# Side-chain swaps in a nanobody against alkylmercury lyase

The target is alkylmercury lyase from Mycobacteriaceae.

Target sequence: MADQFANAPESPATAAQQLPPTIRELHRAVLRRFLDHGRCHRDDLRKTANALGVELDDALYRLESDDLVHTAADGHIEVAYPFSGRPTTHIVHLTGHPPVAAMCAIDALGIPLMSGSDGVIYSADPVSQTRIQIQRHGSDWIWQPASAVVVISRTDCCGTLANTACESITFHTTAQDAQAHLDSHPELRGVILGQADAIAVAASVFGSLLAADQTTSPD

Starting nanobody, numbered sequentially like the target: QVQLQESGGGLVQPGGSLRLSCSASGSVFSLFSMGWYRQALGKQRELVANINVGGGTDYIDSVKGRFTISRDNAKNMVYLQMNSLKPEDTAVYFCNALYIDPRNILDFDEYWGQGTQVTVSS

Folding the sequences together gives this model.
């Protein structure tokens, strides 16, 4: 955090918990559109918004204000964390679903966790352009190369953290390559996450977004 | 604020073993991901092993199968058991503690120990 008075964006899980219930259901509808179709247009949401009793423009405005969903001028949803409506270097192909783009490295890990699905993540080291592939099968994750890590970084100045966050969270082929990347960018403050830490962070940020607000299983 | 103190370094012959220990001060130790980094003379510091809050571990390929990281949350300790040591393992080893705020993952704090020397030579 740059300083104690800066307004840093909250994680999607935290921001979603603060939504009114009907807006939260619309948010889930956006995420499900991405899972099921690989994209979302605001017109795809009109029936859902009517059923929920919300005005669609007001709901989308609230979601944008909380940095959860961003709509392009033509009505295409271009951001719905963890999904990107625009091409990125991170493509996630869940079993039984169309391919989707993820916003950043943690988002890419978050998509299988959020959906509870197996799948494959295709990405690359942004410095070397070396391909990185991550497979999920239940609780097992196979990273290729096996040495791959994640960097989380931020700029230390000027309150622009939200504008650079997705470019600041990246896969790297080795911890050594990750450190070299950080060393060549002295304007960044960053940490290197091993695979278990990266998965745990992704689960904490995205794992609950599609979960219903219900109590534990009945017995 | 976290303070870290390493111990257990020394001189050992190739094929030998050492156990590094890191004592962490603070009542919130269980919230930290703990790790070991090393820095050989003339080289950059590199990750060696990491153990997260849930006990999940990561190792670099060159130490996998030879080194074991573990933690004892009741004692605020993290350990690195180093077996089958090679001359290329010679370095200063640093304990690392990392907190990532789950409410905003760009809000992270990192702490380092002072380091302990490990020398592997015949």
């Amino acid at each position: 955090m740059a300083d104690q008075f800066a307004n840093a964006p909250e994680s999607p899980a935290t921001a979603a918990q603060q939504l009114p219930p009907t807006i939260r259901e619309l948010h889930r509808a956006v995420l499900r559109r991405f899972l099921d179709h690989g994209r979302c247009h605001r017109d795809d949401l009109r029936k859902t918004a009517n059923a929920l009793g919300v005005e669609l423009d007001d709901a989308l405005y609230r979601l944008e204000s909380d940095d959860l969903v961003h709509t392009a001028a033509d009505g295409h949803i271009e951001v719905a964390y963890p999904f990107s409506g625009r091409p990125t270097t991170h493509i996630v192909h869940l079993t039984g679903h169309p391919p989707v783009a993820a916003m950043c490295a943690i988002d890419a890990l978050g998509i299988p966790l959020m959906s509870g699905s197996d799948g494959v993540i295709y990405s690359a080291d942004p410095v070397s352009q070396t391909r990185i592939q991550i497979q999920r099968h239940g609780s097992d994750w196979i990273w290729q190369p096996a040495s791959a890590v994640v960097v989380i970084s931020r700029t230390d100045c000027c309150g622009t953290l939200a504008n650079t966050a997705c470019e600041s969270i990246t896969f790297h082929t080795t911890a050594q390559d990750a450190q070299a990347h950080l060393d060549s960018h002295p304007e960044l403050r960053g940490v290197i996450l091993g695979q278990a830490d990266a998965i745990a962070v992704a689960a904490s940020v995205f794992g609950s977004l599609l979960a219903a607000d219900q109590t534990t299983s009945p017995d | 604020q976290v303070q870290l103190q390493e111990s257990g370094g020394g001189l050992v012959q190739p094929g030998g073993s050492l156990r590094l220990s890191c004592s962490a001060s603070g009542s919130v130790f269980s919230l930290f991901s703990m790790g070991w980094y090393r820095q050989a003379l003339g080289k950059q510091r590199e990750l060696v092993a990491n153990i997260n809050v849930g006990g999940g571990t990561d190792y670099i390929d060159s130490v996998k199968g030879r080194f074991t990281i573990s933690r004892d949350n009741a004692k605020n300790m993290v350990y690195l058991q180093m077996n089958s040591l090679k001359p290329e393992d010679t370095a200063v080893y640093f304990c690392n503690a990392l907190y990532i705020d789950p409410r905003n993952i760009l809000d992270f704090d990192e702490y380092w120990g002072q380091g302990t020397q490990v020398t592997v030579s015949s």

All structures and binding effects described here are computed, not measured.

## 1. Positions 53, 99, 101 and 106

The first trial gives the binder threonine in place of Val53, arginine in place of Tyr99, asparagine in place of Asp101 and phenylalanine in place of Leu106. Against the starting design, this is predicted to make a much poorer binder.

Of these residues, only Leu106 in CDR3 originally has steady contacts, resting against the target's Ala165 and Ile169 and hydrogen-bonding through its backbone to Arg154. The variant cannot be placed reliably, so no single swap can be blamed. The starting design remains the current lead.

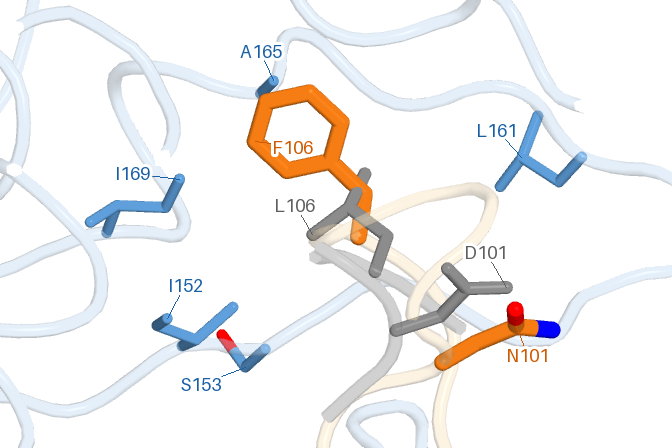
Phenylalanine in place of Leu106 and asparagine in place of Asp101, with target Ile152, Ala165 and Ile169; old side chains are gray, new ones orange and target residues blue. In every panel, a dashed line is a polar contact in that particular model; the text follows the consensus of the predictions, so the two can differ.

## 2. Position 108

With methionine in place of Phe108 in CDR3, modelled binding drops sharply. The phenyl ring lies against the target's Ile152, Arg154, Arg189, Gly190 and Val191, whereas methionine keeps only Ile152 and Val191. A flexible, narrow side chain apparently cannot cover this surface as a flat ring does. The swap is discarded.

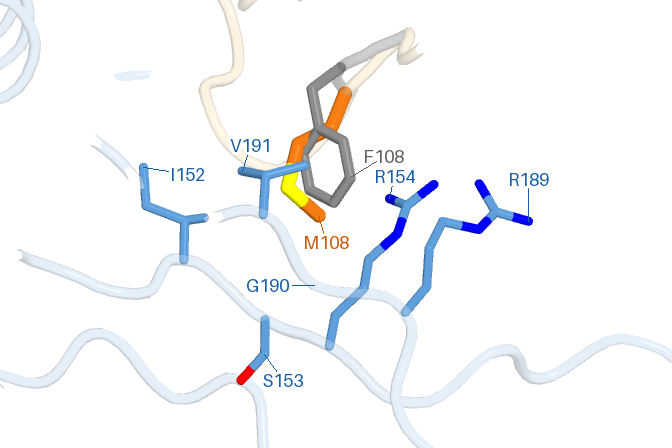
Methionine in place of Phe108, with target Ile152, Arg154 and Arg189 to Val191.

## 3. Position 106

Phenylalanine in place of Leu106, this time alone, is a predicted gain for binding. The ring keeps leucine's contacts with the target's Ala165 and Ile169 and extends to Ile152, Ser153 and Arg154, with the backbone hydrogen bond intact. Although the binder's Ile105 loses contact with target Ile106, fuller coverage of this largely nonpolar patch probably outweighs that. The variant becomes the current lead.

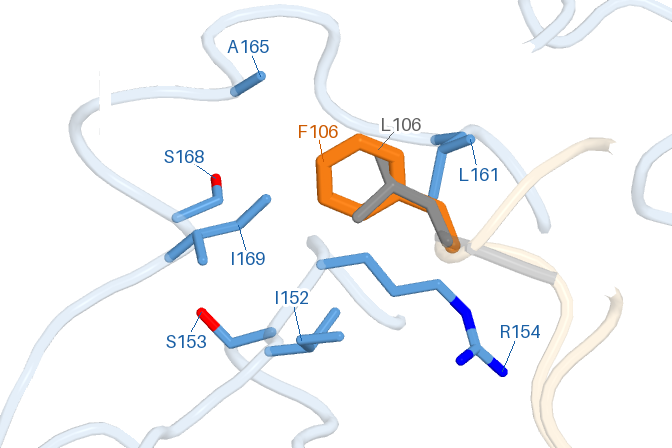
Phenylalanine in place of Leu106, with target Ile152 to Arg154, Ala165 and Ile169.

## 4. Position 50

In the variant with leucine in place of Asn50 in CDR2, the computed interaction is greatly weakened. Asparagine hydrogen-bonds to the target's Asp197; leucine cannot, and only grazes Leu193, Gly194 and Asp197. The binder's Asp58 and Asp107 also lose contact with target Ala196 and Phe5, respectively. These losses together may explain the result in this sequence context, and the swap is set aside.

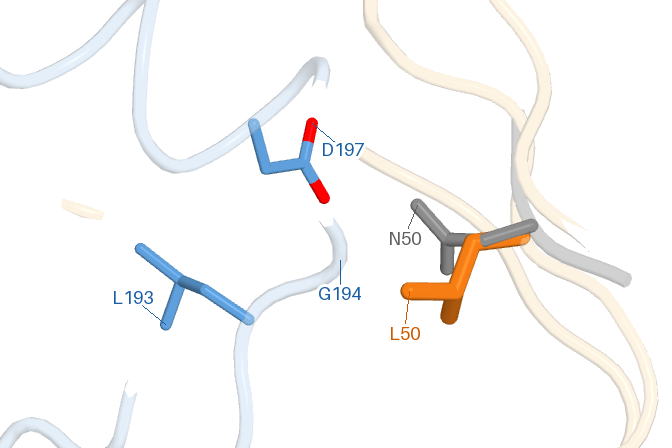
Leucine in place of Asn50, with target Leu193, Gly194 and Asp197.

## 5. Positions 98 and 108

Valine in place of Leu98 and tyrosine in place of Phe108 amount to a large predicted loss. In the current lead, both CDR3 residues touch the target's Val191. Shortening one and adding a hydroxyl to the other could disturb that shared packing, but the variant's binding geometry is too uncertain to tell. Neither swap is kept.

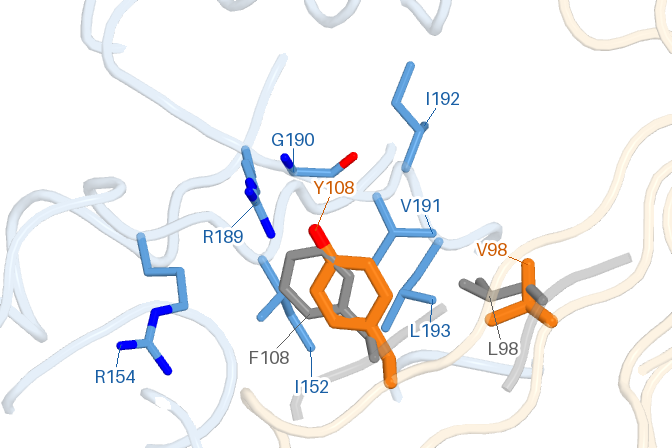
Valine in place of Leu98 and tyrosine in place of Phe108, with target Ile152, Val191 and Leu193.

## 6. Positions 28 and 56

Against the current lead, asparagine in place of Val28 and threonine in place of Gly56 are predicted to give a better binder.

Position 28 in CDR1 has no lasting contact either way. In CDR2, threonine settles against the target's Ala196, which glycine only brushes. The binder's framework Glu46 also gains a hydrogen bond to target Gln176, while its Asp107 leaves target Phe5. The added packing is a plausible cause, though neither swap is tested alone. Both are carried forward.

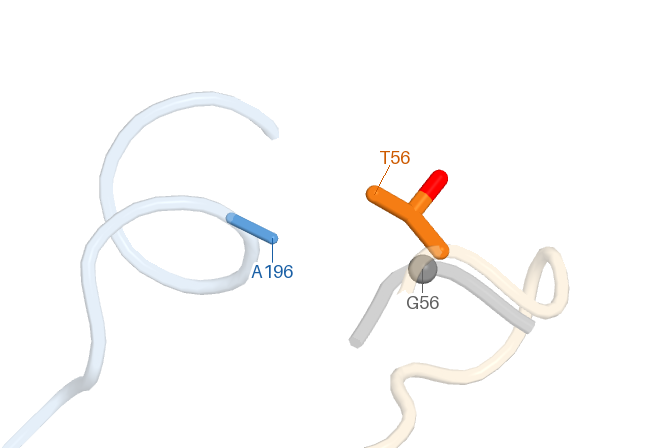
Threonine in place of Gly56, with target Ala196.

## 7. Positions 33 and 109

With tyrosine in place of Ser33 and glutamate in place of Asp109, modelled binding holds about steady. In CDR1, serine's hydrogen bond to the target's Asp197 gives way to ring packing against Asp197 and Val201. Position 109 in CDR3 loses a marginal contact with target Arg189.

Elsewhere, the binder's Asn52 engages target Ala196 and Asp197, but its Phe106 loses target Ala165. These changes may cancel out, and the current lead stands.

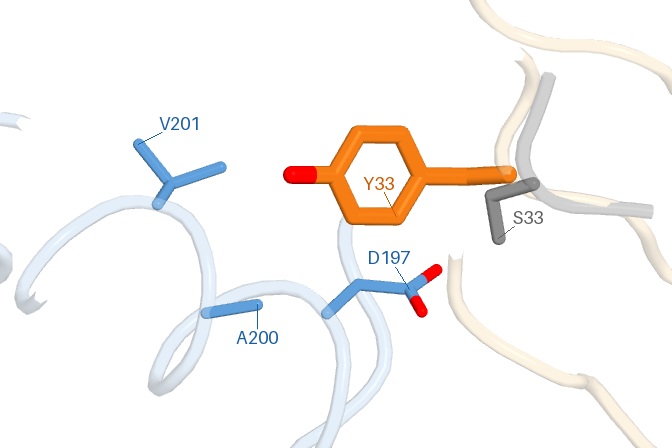
Tyrosine in place of Ser33, with target Asp197, Ala200 and Val201.

## 8. Positions 33, 98, 103 and 104

This trial combines aspartate in place of Ser33, phenylalanine in place of Leu98, glutamate in place of Arg103 and glutamine in place of Asn104. The set is a heavy loss for predicted binding.

No dependable complex emerges, so any explanation is tentative. The new acids could face repulsion, since the binder's Ser33 bonds to target Asp197 and its Arg103 pairs backbones with target Ser11, next to Glu10. Phenylalanine might also crowd the target's Val191 and Leu193, where leucine fits. Asn104 has only glancing contacts to lose. All four swaps are dropped.

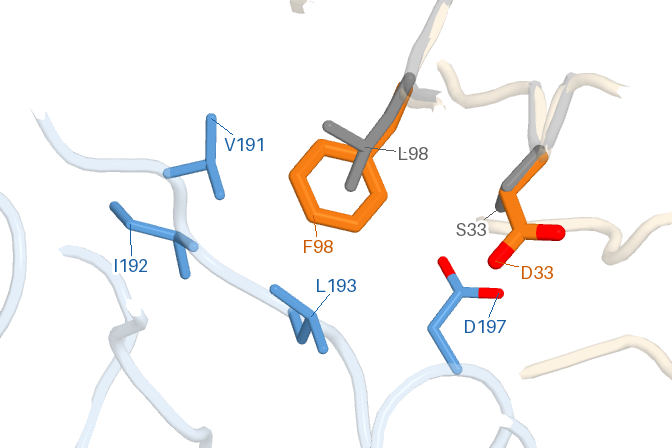
Phenylalanine in place of Leu98 and aspartate in place of Ser33, laid onto the earlier design's pose, with target Val191, Leu193 and Asp197.

## 9. Positions 31, 54, 56 and 106

The next variant has isoleucine in place of Leu31, leucine in place of Gly54, and glycine in place of both Thr56 and Phe106. Its computed interaction is much weaker.

Gly106 keeps the backbone bond to the target's Arg154 but loses all the ring's packing, including that with Ile152, Leu161 and Ile169. Gly56 scarcely reaches target Ala196, and positions 31 and 54 make no steady contact before or after. Removing the ring is the likeliest cause, though it is not isolated. The current lead is retained.

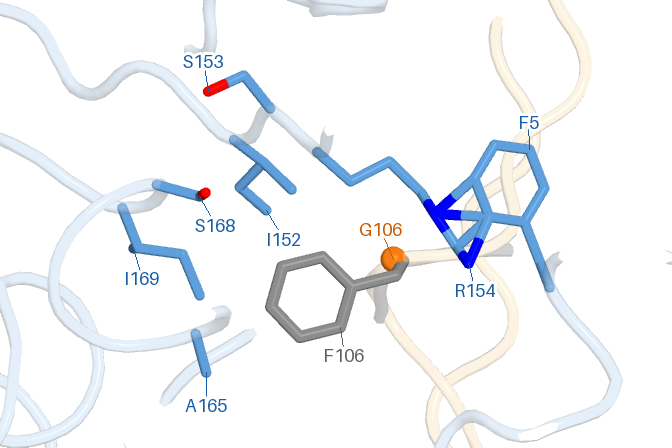
Glycine in place of Phe106, with target Ile152, Arg154, Ala165 and Ile169.

## 10. Positions 52, 107, 108 and 110

Glutamate in place of both Asn52 and Asp107, tyrosine in place of Phe108 and arginine in place of Glu110 together register as a large predicted loss.

In the current lead, Asn52 lies loosely by the target's Asp197, Asp107 skims target Arg154, and Phe108 and Glu110 share target Val191. Glu52 might repel Asp197, and Arg110 might repel the target's nearby Arg189, but the variant has no trustworthy placement to confirm either idea. It is discarded.

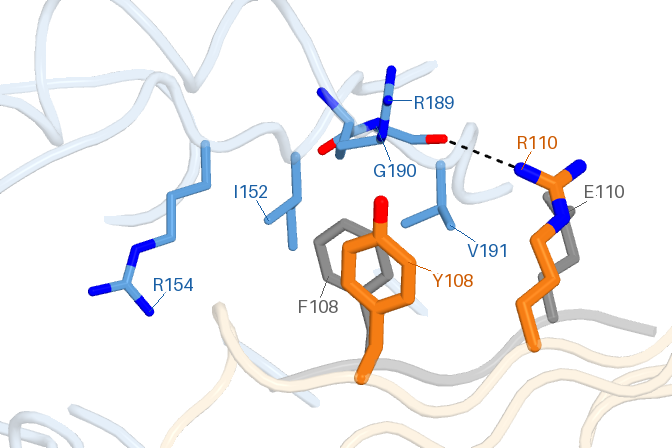
Tyrosine in place of Phe108 and arginine in place of Glu110, with target Arg154, Arg189 and Val191.

## 11. Positions 107 and 108

Glutamate in place of Asp107 and isoleucine in place of Phe108 are predicted to leave a far poorer binder. Isoleucine retains only the target's Val191 from the ring's broad footprint, and position 107 loses its faint contact with target Arg154. The binder's Leu98 and Glu46 also disengage from target Leu193 and Gln176, respectively. As with methionine, hydrophobicity alone seems insufficient at position 108. Neither swap is kept.

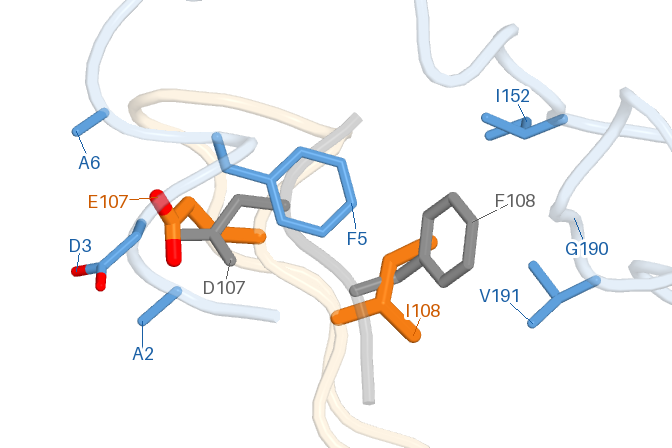
Isoleucine in place of Phe108 and glutamate in place of Asp107, with target Phe5, Ile152 and Val191.

## 12. Positions 50, 101, 109 and 110

With leucine in place of Asn50, asparagine in place of Asp101, glutamate in place of Asp109 and glutamine in place of Glu110, modelled binding rises.

The contacts do not readily explain this. Leu50 again forfeits the bond to the target's Asp197, Asn101 and Glu109 make no steady contact, and Gln110 touches target Val191 as glutamate does. The binder's Leu47 gains packing with target Ala175, but its Glu46 and Asp58 lose hydrogen bonds.

Removing two negative charges may help near the target's acidic residues. The cost of Leu50 in trial 4 evidently depends on context or is offset here. All four swaps enter the current lead.

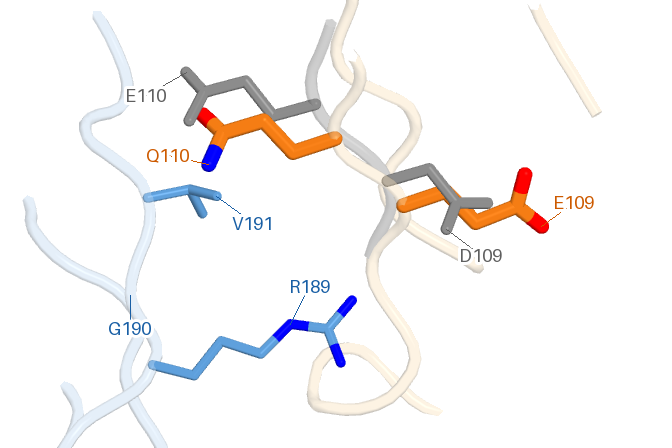
Glutamine in place of Glu110 and glutamate in place of Asp109, with target Arg189 to Val191.

## 13. Position 105

Leucine in place of Ile105 in CDR3 is a major loss for predicted binding. Isoleucine bridges the target's Ile152 and Val201; leucine keeps Val201 but trades Ile152 for Val205. The binder's Phe106 gains contact with target Ser153, without rescuing the result. Because the two side chains are isomers, branching rather than size probably matters here. Isoleucine stays.

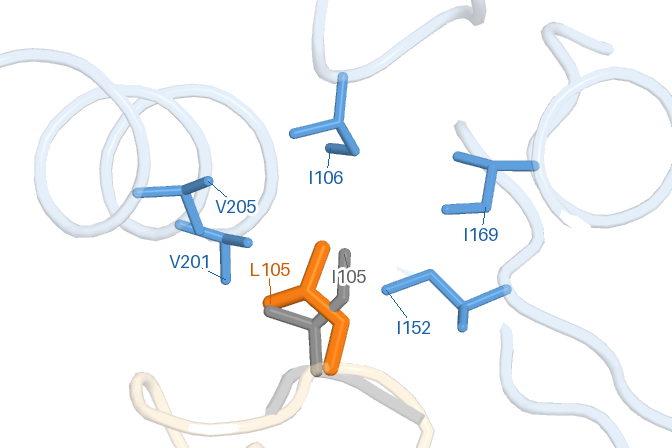
Leucine in place of Ile105, with target Ile152, Val201 and Val205.

## 14. Positions 28, 32, 56 and 110

In the variant with glycine in place of both Asn28 and Thr56, tyrosine in place of Phe32 and glutamate in place of Gln110, the computed interaction is severely weakened.

Neither CDR1 position contacts the target steadily, and position 110 still touches target Val191. The clearest loss is threonine's packing with target Ala196. Added loop flexibility and the restored negative charge may contribute, but these effects cannot be separated. The current lead is unchanged.

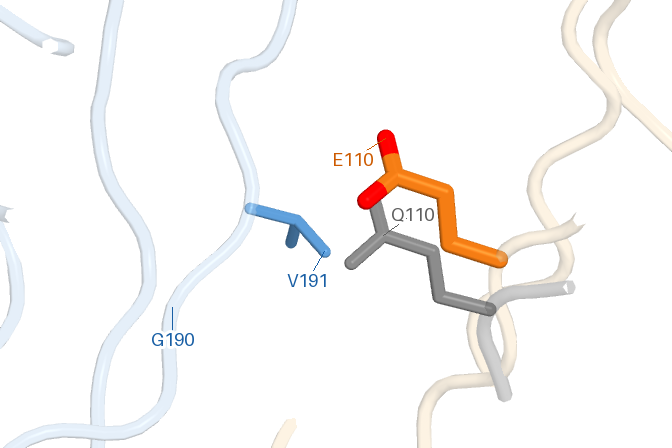
Glutamate in place of Gln110, with target Gly190 and Val191.

## 15. Position 52

Tyrosine in place of Asn52 in CDR2 comes out as a large predicted loss. The ring rests against the target's Gly194 and Asp197, where asparagine only skims Ala196 and Asp197. However, the binder's Thr56 loses target Ala196, its Phe106 loses target Ala165, and its Pro102 loses a backbone bond to target Ser11. The extra bulk probably shifts the binder away from better contacts, so asparagine is retained.

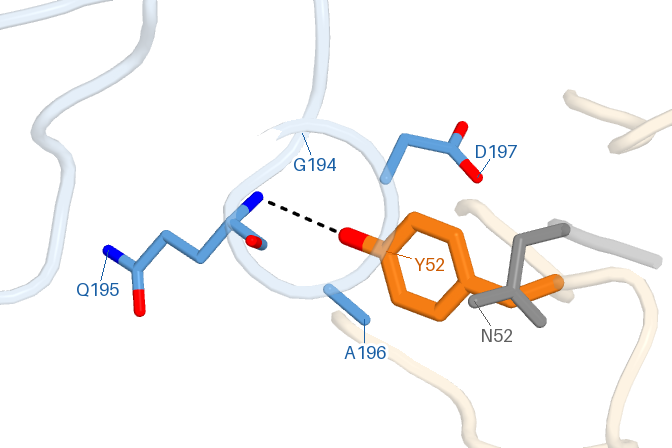
Tyrosine in place of Asn52, with target Gly194 to Asp197.

## 16. Position 103

Against the current lead, leucine in place of Arg103 in CDR3 is predicted to make a much poorer binder. Backbone pairing with the target's Ser11 survives, but the salt bridge to its Glu10 disappears, as does the bond from the binder's Pro102 to Ser11. A positive charge appears to help hold this acidic target loop. The swap is rejected.

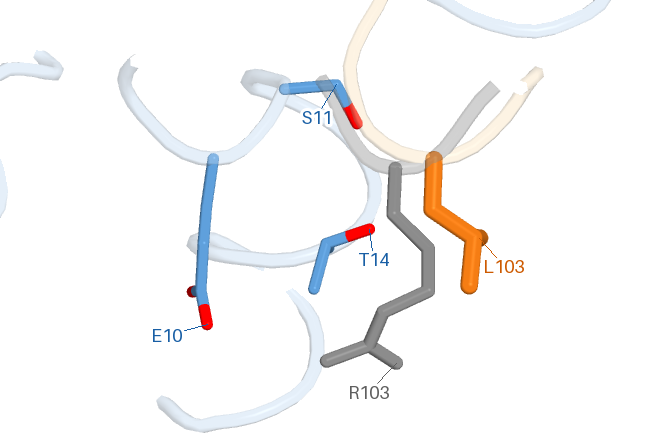
Leucine in place of Arg103, with target Glu10, Ser11 and Thr14.

## 17. Positions 107 and 108

With serine in place of Asp107 and tyrosine in place of Phe108, modelled binding drops. Serine removes a negative charge close to the target's Asp3. Tyrosine keeps target Ile152, Gly190 and Val191, reaches Phe5 and hydrogen-bonds to the backbone of Arg189 and Gly190, but gives up packing with Arg154 and Arg189. The new bonds may not repay that loss and the cost of desolvating a hydroxyl, although serine's share is unknown. Neither swap is adopted.

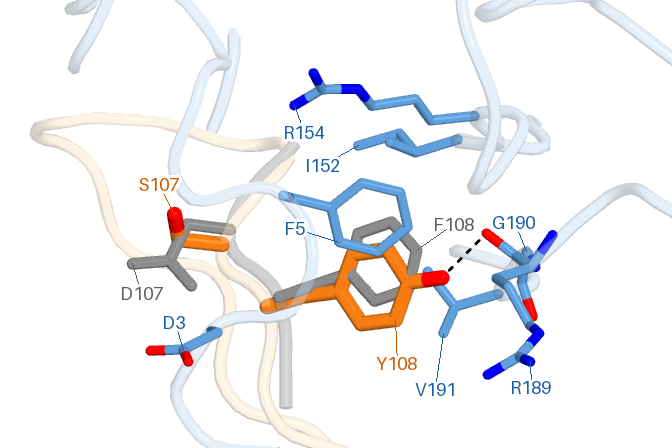
Tyrosine in place of Phe108 and serine in place of Asp107, with target Asp3, Phe5, Arg154 and Arg189 to Val191.

## The best design

The design from trial 12 is the best overall, with a confidently modelled interface and far better predicted binding than the start. It carries Asn28, Leu50, Thr56, Asn101, Phe106, Glu109 and Gln110.

Final sequence: QVQLQESGGGLVQPGGSLRLSCSASGSNFSLFSMGWYRQALGKQRELVALINVGGTTDYIDSVKGRFTISRDNAKNMVYLQMNSLKPEDTAVYFCNALYINPRNIFDFEQYWGQGTQVTVSS

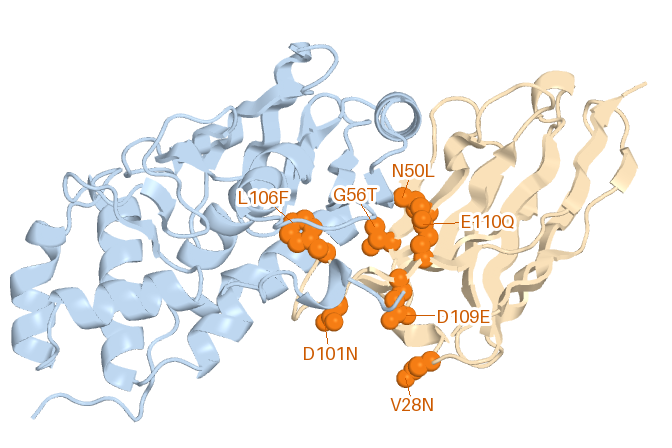
The final complex, with the target pale blue, the binder pale orange and side chains that differ from the start as orange spheres.

## What this target wants from a binder

The predictions favor an interface carried by CDR3. They prefer phenylalanine at position 106, against the target's Ile152, Ala165 and Ile169, and at position 108, across its Arg154 and Arg189 to Val191. Isoleucine suits position 105, between target Ile152 and Val201, and arginine suits position 103, opposite target Glu10.

Evidence from combined swaps more tentatively supports leucine at 98, threonine at 56 beside target Ala196, and neutral amides at 101 and 110. Position 33 appears to accept serine or tyrosine near target Asp197, while leucine at 50 depends on its accompanying swaps.

The predictions argue against replacing either CDR3 phenylalanine with a nonaromatic residue, changing the branching at 105, removing the charge at 103 or putting a bulky ring at 52. Tyrosine at 108 appears only in variants predicted to bind less well, although it is never tested alone.